Engineer: The target is homoserine dehydrogenase from a hydrothermal vent metagenome: MAMVKTRFKVVVLGLGRVGSTFLLKLSQIENVGIDIVAAVEKDSTALGHSIAESSNIPVYTNPREIVKLGEAIDIIFDLTGSAETRKLLRADLARAGNQHTVLVTEVMAHFIWNLMDEVGGLPDFHHDTGY

The starting nanobody, numbered sequentially along its chain, is: EVQLVESGGGLVQTGGSLRLSCTASGSISSFILMGWYRQVPGTQYELVAGISSDDNTDYEDSVKGRFTISRDNAKNTLYLQMNSLKPEDTGMYYCAGYNKTTKKISWGQGTQVTVSS

The two are predicted to dock like this:
Amino acid sequence: MAMVKTRFKVVVLGLGRVGSTFLLKLSQIENVGIDIVAAVEKDSTALGHSIAESSNIPVYTNPREIVKLGEAIDIIFDLTGSAETRKLLRADLARAGNQHTVLVTEVMAHFIWNLMDEVGGLPDFHHDTGY
Amino acid sequence: EVQLVESGGGLVQTGGSLRLSCTASGSISSFILMGWYRQVPGTQYELVAGISSDDNTDYEDSVKGRFTISRDNAKNTLYLQMNSLKPEDTGMYYCAGYNKTTKKISWGQGTQVTVSS
Repeated sequence: MAMVKTRFKVVVLGLGRVGSTFLLKLSQIENVGIDIVAAVEKDSTALGHSIAESSNIPVYTNPREIVKLGEAIDIIFDLTGSAETRKLLRADLARAGNQHTVLVTEVMAHFIWNLMDEVGGLPDFHHDTGY
Repeated sequence: EVQLVESGGGLVQTGGSLRLSCTASGSISSFILMGWYRQVPGTQYELVAGISSDDNTDYEDSVKGRFTISRDNAKNTLYLQMNSLKPEDTGMYYCAGYNKTTKKISWGQGTQVTVSS
């Protein structure tokens, strides 16, 4: 039986409204099996900087800087919505010979968020909605 | 643990205004991120407006220019001023805060906003 990887090292690109909520959710659910090793955000006023600082997550301003972390990164969650950023990163990873790191689009990140809500749960608000 | 209670929701006509309040049972100065989440039936919770401990704000695109988030640390209260309301703003609004010390998210019970034509 092949060895099962139980923890993944991830990077979050974008710490705006969506990315900060995603980062926060990931950092609170231990059973997700995720270590957030870096984030990328160029806007110093983005909401998610406070969360990253509180969790001792280094924040880079240029997404190309995370390529230097090499194959230690399992997953990059791209919450920027930028096809240009994805294309640039994919090229840089290929140039570095990195065949391991996976780029995940915003759609997949939202799907994962839905899965985390099912397991780790927000408070039960539905009881009070009249249904 | 700090509890959050929302108030100020209600029924309002299109073009009207509401001010939502979120009052904490303790100090909100330890919250490094606070915000208002909205849920319309059958949808995910979305952050409508957020404010960091450094007073940086961000808004969902559909509410920019119409909604303003603010806080008063002395009153331990977070506000959402909602102007030029539209029927699509109808939903249950929840206050939330992330506490740096406890590393936990506090949620309110929600307040209903209904915007009629």

Analyst: Every structure and outcome here comes from computational prediction, with nothing measured in a lab.

Engineer: The first step is p.Lys100Arg, in the binder's CDR3. What is the predicted effect on binding?

Analyst: None. Lysine only grazes the target's Ser54, and arginine does the same. Swapping one long, positive side chain for another seems to matter little at this edge, so the starting design remains the baseline.

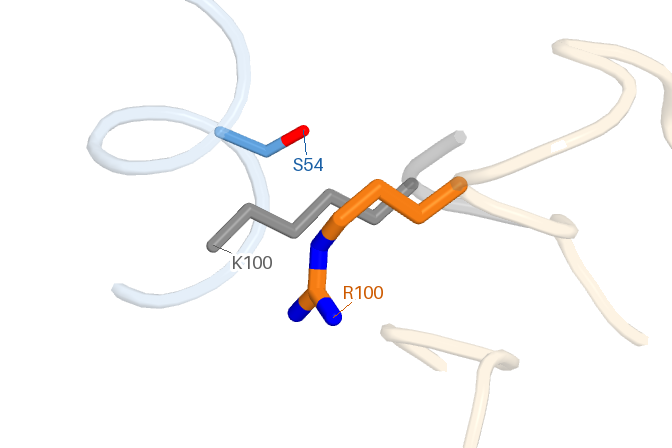
Position of p.Lys100Arg beside target Ser54, with the old side chain in gray, the new one in orange and target residues in blue. The close-ups each come from a single predicted structure, whose polar contacts are dashed; the text goes by what most predictions agree on, which may be fewer bonds.

Engineer: Good or bad for predicted binding: p.Gly50His, in CDR2?

Analyst: Bad. The glycine just brushes the target's Leu47, and with histidine the binder has no reliable modelled pose. There may be no room for a ring where glycine has only a hydrogen, though that is an inference. Glycine stays.

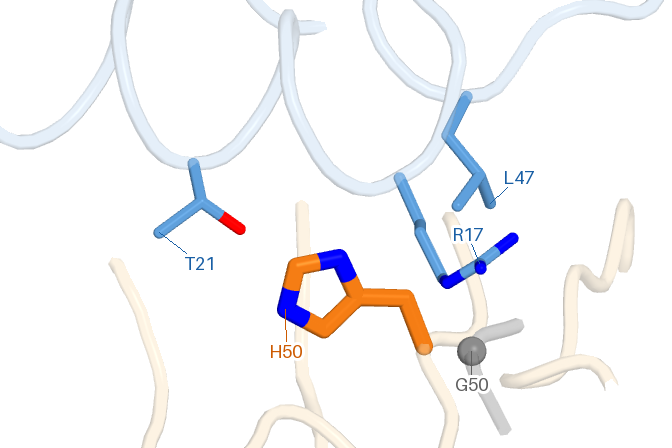
The p.Gly50His site with target Arg17, Thr21 and Leu47.

Engineer: True or false: p.Tyr98Asp, in CDR3, is predicted to outperform the baseline.

Analyst: False, it is expected to underperform. Tyrosine rests against the target's Leu24, whereas the aspartate variant cannot be placed with confidence. A short, charged side chain is probably a poor substitute for an aromatic ring on this hydrophobic surface, so tyrosine is retained.

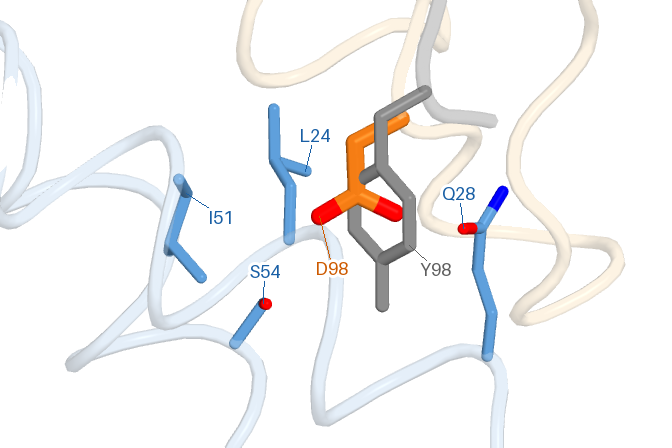
Close-up of p.Tyr98Asp among target Leu24, Gln28, Ile51 and Ser54.

Engineer: Is predicted binding preserved with p.Ile32Val, in CDR1?

Analyst: Preserved and improved. Isoleucine lies against the target's Ser50 and Ile51. Valine gives up the Ile51 contact but stays on Ser50 and adds a backbone hydrogen bond to it. The shorter side chain may let the loop settle closer to that helix. This becomes the baseline.

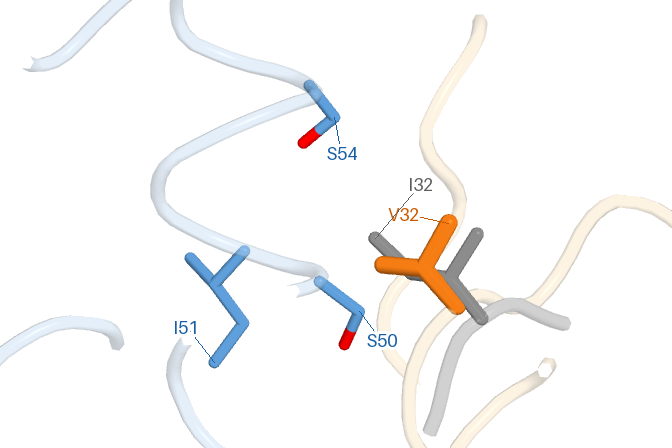
View of p.Ile32Val with target Ser50, Ile51 and Ser54.

Engineer: I'm tempted to drop p.Tyr98Phe. Would I miss a better predicted binder?

Analyst: No, it is modelled to bind about the same. Both rings sit on the target's Leu24 and Ile51, and the binder's Trp107 picks up a contact with target Phe125. The hydroxyl appears dispensable, with the ring doing the work. The baseline keeps tyrosine.

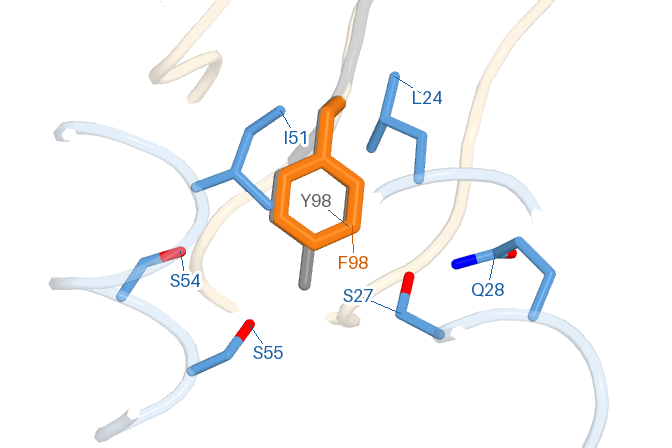
The p.Tyr98Phe site near target Leu24, Ser27 and Ile51, with the old binder superimposed on the new pose.

Engineer: Is p.Ile105Ala, in CDR3, a favourable change in the predictions?

Analyst: Yes, by a large margin. Alanine keeps isoleucine's contacts with the target's Leu24 and Gln28 and adds backbone hydrogen bonds to Ser27 and Gln28. Removing bulk plausibly lets the main chain reach this helix.

The neighbours adjust too. Binder Trp107 meets target Leu24, binder Tyr98 moves from Leu24 to Ser27, and binder Asp58 settles against target Arg17. The binder's Lys103 loses its backbone bond to target Gln28, and its Gln44 leaves target Asn114. Alanine is carried forward.

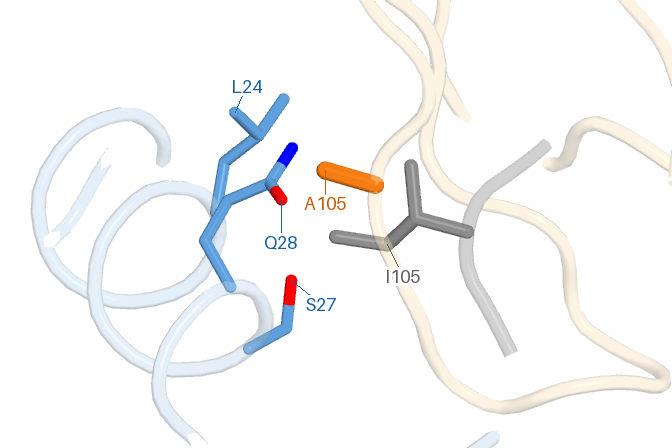
Close-up of p.Ile105Ala against target Leu24, Ser27 and Gln28.

Engineer: Give me a verdict on the predicted binding effect of p.Leu33Phe, in CDR1.

Analyst: None. Leucine touches the target's Leu47 and Ile51, and phenylalanine extends that reach to Ser20 and Leu24. The binder's Tyr37 and Tyr98 also gain contact with Leu24. The contacts don't explain why this broader coverage brings no gain. Leucine remains in the baseline.

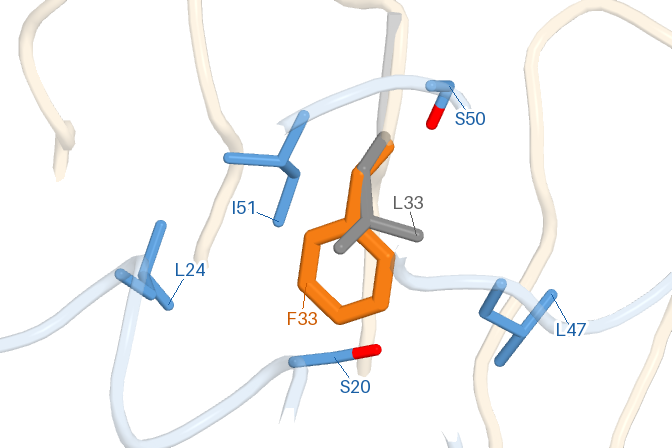
View of p.Leu33Phe among target Ser20, Leu24, Leu47 and Ile51.

Engineer: Are p.Leu33Phe, p.Asp54Lys and p.Tyr98Phe together good or bad for predicted binding?

Analyst: Good. Phe33 again spans the target's Ser20, Leu24, Leu47 and Ile51. In CDR2, Asp54 has no stable contact, whereas Lys54 forms a salt bridge with target Glu53. Phe98 loses tyrosine's hydrogen bond to target Ser55, keeps Ser27 and Ile51, and adds Leu24. In the binder's framework, Tyr37 reaches target Leu24 and Gln44 hydrogen-bonds to target Asn114.

Each phenylalanine is neutral when tried singly, which makes the charge pairing an attractive explanation. But the lysine is not tested alone, and the mutations may cooperate. All three enter the baseline.

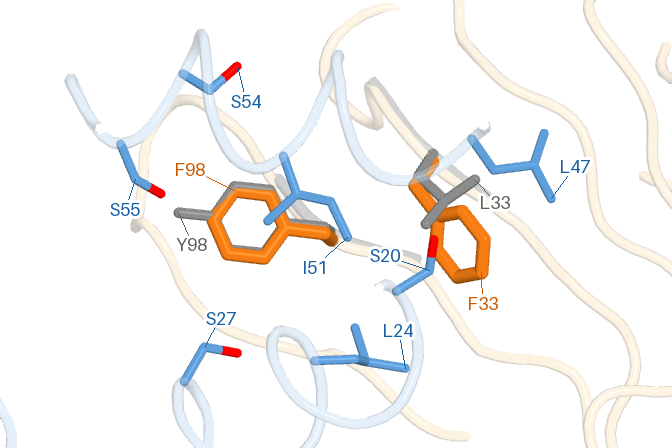
The p.Leu33Phe and p.Tyr98Phe sites with target Ser20, Leu24, Ser27, Leu47 and Ile51.

Engineer: True or false: p.Lys103Gln, in CDR3, beats the baseline in predicted binding.

Analyst: False, the two are about level. Both residues hydrogen-bond to the backbone of target Ser54. Glutamine shifts its packing from Ser54 to Ser55 and bonds there as well, while binder Val32 gains contact with target Ile51 and Ser54. A neutral hydrogen-bond donor seems to serve as well as a charged one. Lysine stays.

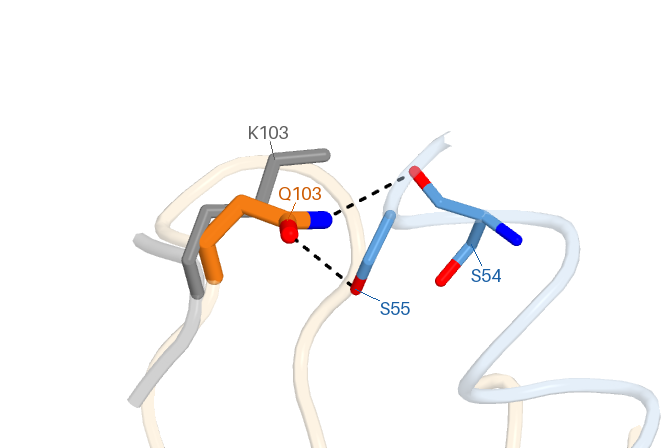
Close-up of p.Lys103Gln beside target Ser54 and Ser55.

Engineer: Does predicted binding hold up with p.Ala105Ile?

Analyst: No, it is reduced. Isoleucine still touches the target's Leu24 and Gln28, but the backbone hydrogen bond to Ser27 disappears. Binder Lys103 regains its backbone bond to Gln28, yet the binder's Phe33, Tyr37 and Gln44 lose target Ser20, Leu24 and Asn114, respectively. This reversal supports the idea that bulk here holds the binder away from the helix. Alanine is retained.

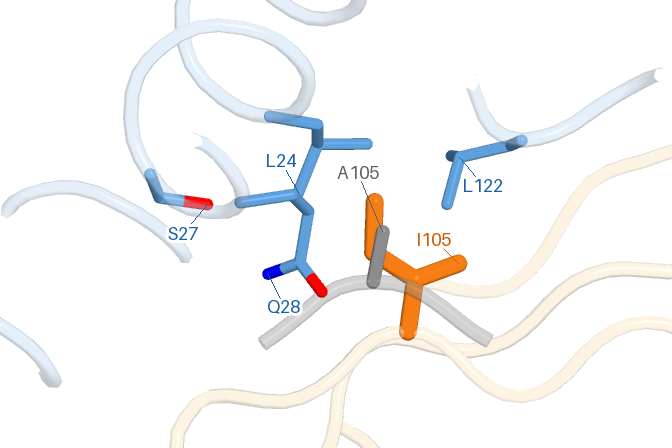
View of p.Ala105Ile with target Leu24, Ser27, Gln28 and Leu122.

Engineer: If I skip p.Thr57Ser, in CDR2, do I pass over a stronger predicted binder?

Analyst: No, expected binding is about the same. Threonine and serine both only skim the target's Leu47, so the missing methyl group apparently has little to contribute. The baseline is unchanged.

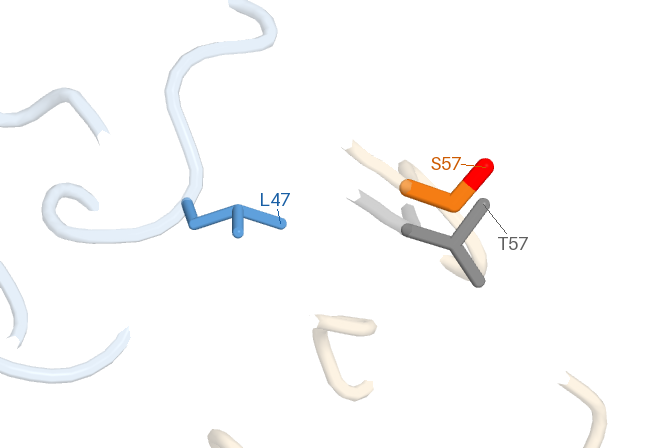
The p.Thr57Ser site near target Leu47.

Engineer: Would p.Tyr59Arg, also in CDR2, be favourable for modelled binding?

Analyst: Neither favourable nor harmful. Either side chain has only marginal contact with the target's Arg17. Another positive charge might be expected to repel it, but the position is probably too peripheral for that to matter. Tyrosine stays.

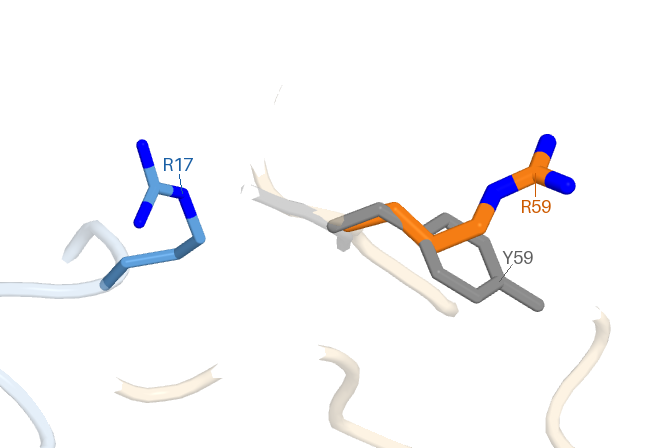
Close-up of p.Tyr59Arg near target Arg17.

Engineer: What is predicted for binding with p.Phe33Ile, p.Ser53Arg and p.Tyr59Ser combined?

Analyst: Decline. Ile33 holds the target's Leu47 and Ile51 but lacks phenylalanine's reach to Ser20 and Leu24. In CDR2, Ser53 grazes target Ser50, while Arg53 finds no lasting partner, and the neighbouring Lys54 loses its salt bridge to target Glu53.

Ser59 turns a marginal contact with target Arg17 into a backbone hydrogen bond, and binder Val32 gains target Ile51, but these evidently don't compensate. No single mutation can be blamed, and none is kept.

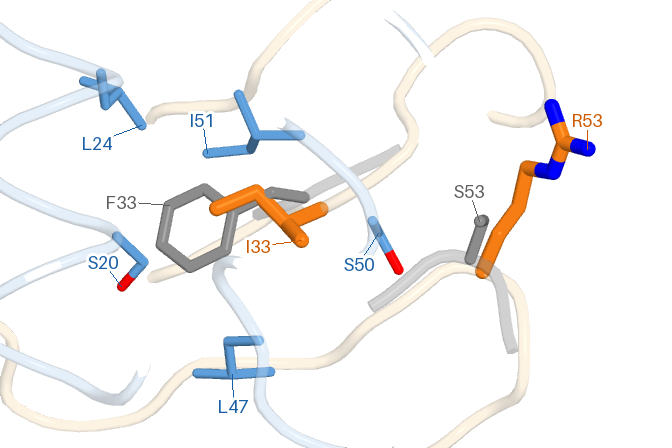
The p.Phe33Ile and p.Ser53Arg sites with target Ser20, Leu24, Leu47, Ser50 and Ile51.

Engineer: Good or bad for predicted binding: p.Asn56Phe, p.Phe98Leu and p.Lys103Ala together?

Analyst: Bad, by a wide margin. In CDR2, Phe56 rests on target Thr45 just as asparagine does. Leu98 keeps the target's Leu24 and Ile51 but loses Ser27. Ala103 gives up lysine's hydrogen bond and packing at target Ser54, and merely brushes Ser27. Binder Phe33 also leaves target Leu24, and binder Lys104 loses its salt bridge to target Glu30.

The binder's Val32, Ser52 and Ser53 make new contacts with target Ile51, Leu47 and Ser50. A loosened CDR3 is a plausible cause of the drop, though the mutations can't be separated. The baseline stands.

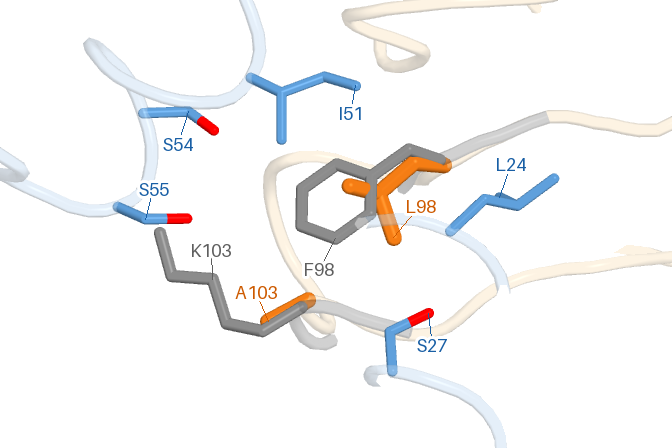
View of p.Phe98Leu and p.Lys103Ala among target Leu24, Ser27, Ile51, Ser54 and Ser55.

Engineer: True or false: p.Gly97Leu, in CDR3, should outperform the baseline in the predictions.

Analyst: False, it is predicted to bind less well. Glycine lightly touches the target's Leu24, while leucine makes no persistent target contact. Binder Phe98 loses Leu24 and binder Trp107 loses its hydrogen bond to target Gln28, although binder Lys103 gains target Ser55. The added bulk may disturb how the loop presents its other residues. Glycine is kept.

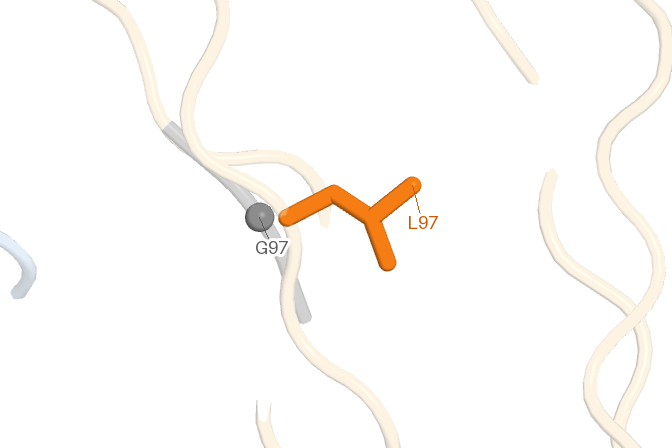
Close-up of p.Gly97Leu, with no target residue near enough to be drawn.

Engineer: Is predicted binding preserved with the CDR2 mutations p.Ile51Val, p.Ser53Arg and p.Tyr59Arg?

Analyst: No, it is reduced. Binder positions 51 and 59 remain at the fringe of target Leu47 and Arg17. Arg53 again loses serine's light touch on target Ser50, and binder Phe33 comes away from target Ser20. Arg53 is a suspect, since it appears in both this combination and an earlier unfavourable one, but it is not isolated. The baseline keeps its residues.

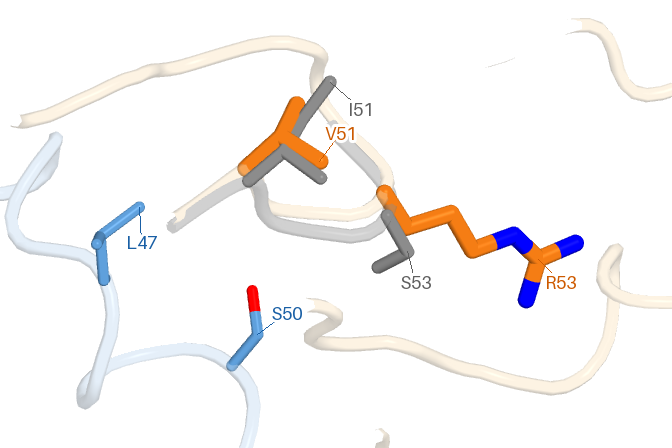
The p.Ile51Val and p.Ser53Arg sites with target Leu47 and Ser50.

Engineer: Would leaving out p.Phe98Val cost me a better predicted binder?

Analyst: No, drop it; expected binding falls sharply. Phenylalanine spans the target's Leu24, Ser27 and Ile51, but valine reaches only Leu24, and the pose shifts. Binder Val32 trades target Ser50 for Ile51, while binder Lys54 and Asn56 move onto Ser50. Binder Phe33 loses target Ser20, and binder Tyr37 loses its hydrogen bond to target Thr21. Valine is hydrophobic but seems too small to bridge these helices. Phenylalanine stays.

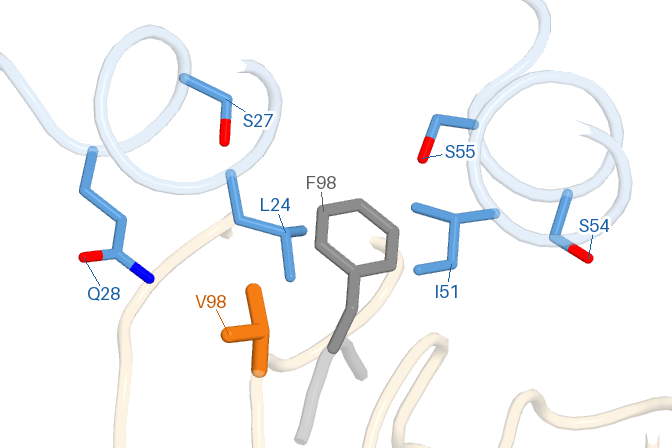
View of p.Phe98Val among target Leu24, Ser27, Gln28 and Ile51.

Engineer: Is the binder's p.Ile51Leu a favourable change for predicted binding?

Analyst: It is neutral. Both isomers make only glancing contact with the target's Leu47, so their different branching appears to matter little. The baseline keeps isoleucine.

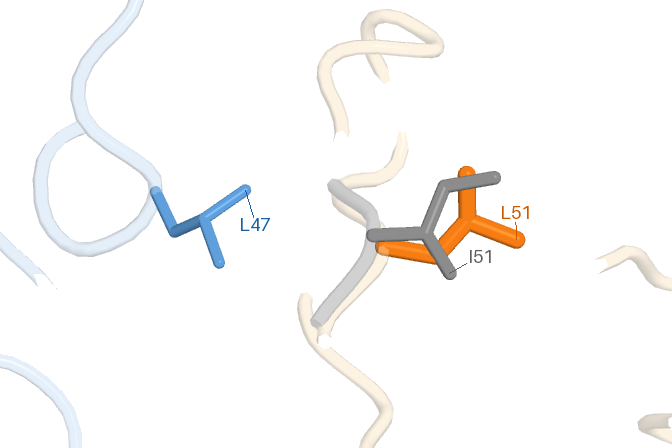
Close-up of p.Ile51Leu near target Leu47.

Engineer: Which design comes out best?

Analyst: The one carrying p.Ile32Val, p.Leu33Phe, p.Asp54Lys, p.Tyr98Phe and p.Ile105Ala. It has a confidently modelled interface and is predicted to bind far better than the start: EVQLVESGGGLVQTGGSLRLSCTASGSISSFVFMGWYRQVPGTQYELVAGISSKDNTDYEDSVKGRFTISRDNAKNTLYLQMNSLKPEDTGMYYCAGFNKTTKKASWGQGTQVTVSS

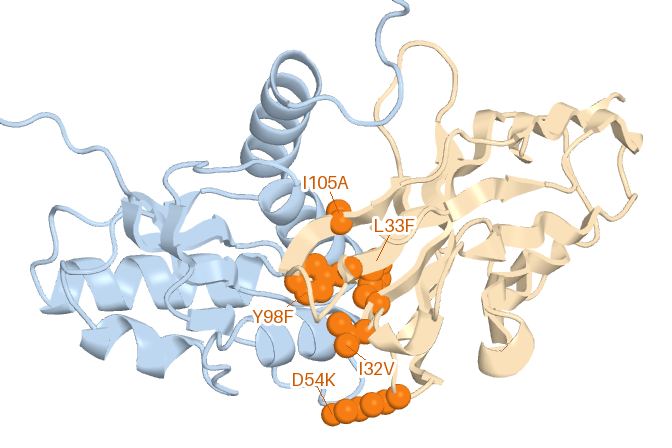
The whole final complex, with the target in pale blue, the binder in pale orange and side chains that differ from the start as orange spheres.

Engineer: What does this target want from a binder?

Analyst: The predictions favour an aromatic ring at binder position 98, across target Leu24, Ser27 and Ile51, and a small residue at 105, where alanine allows backbone bonding to Ser27. Valine is preferred to isoleucine at 32, against target Ser50. Phe33 on the hydrophobic patch and Lys54 opposite target Glu53 are favoured as part of a combination, and either lysine or glutamine at 103 can bond to target Ser54.

Other modelled contacts are not tested by mutation. The binder's Leu47, Asp58 and Glu60 surround target Arg17, while its Tyr37, Gln44, Tyr45, Lys104 and Trp107 meet target Thr21, Asn114, Phe125, Glu30 and Gln28, respectively.

The predictions argue against bulk at binder positions 50, 97 and 105, against small or acidic residues at 98 and, less certainly, against arginine at 53. Single swaps at the peripheral positions 51, 57, 59 and 100 offer little either way.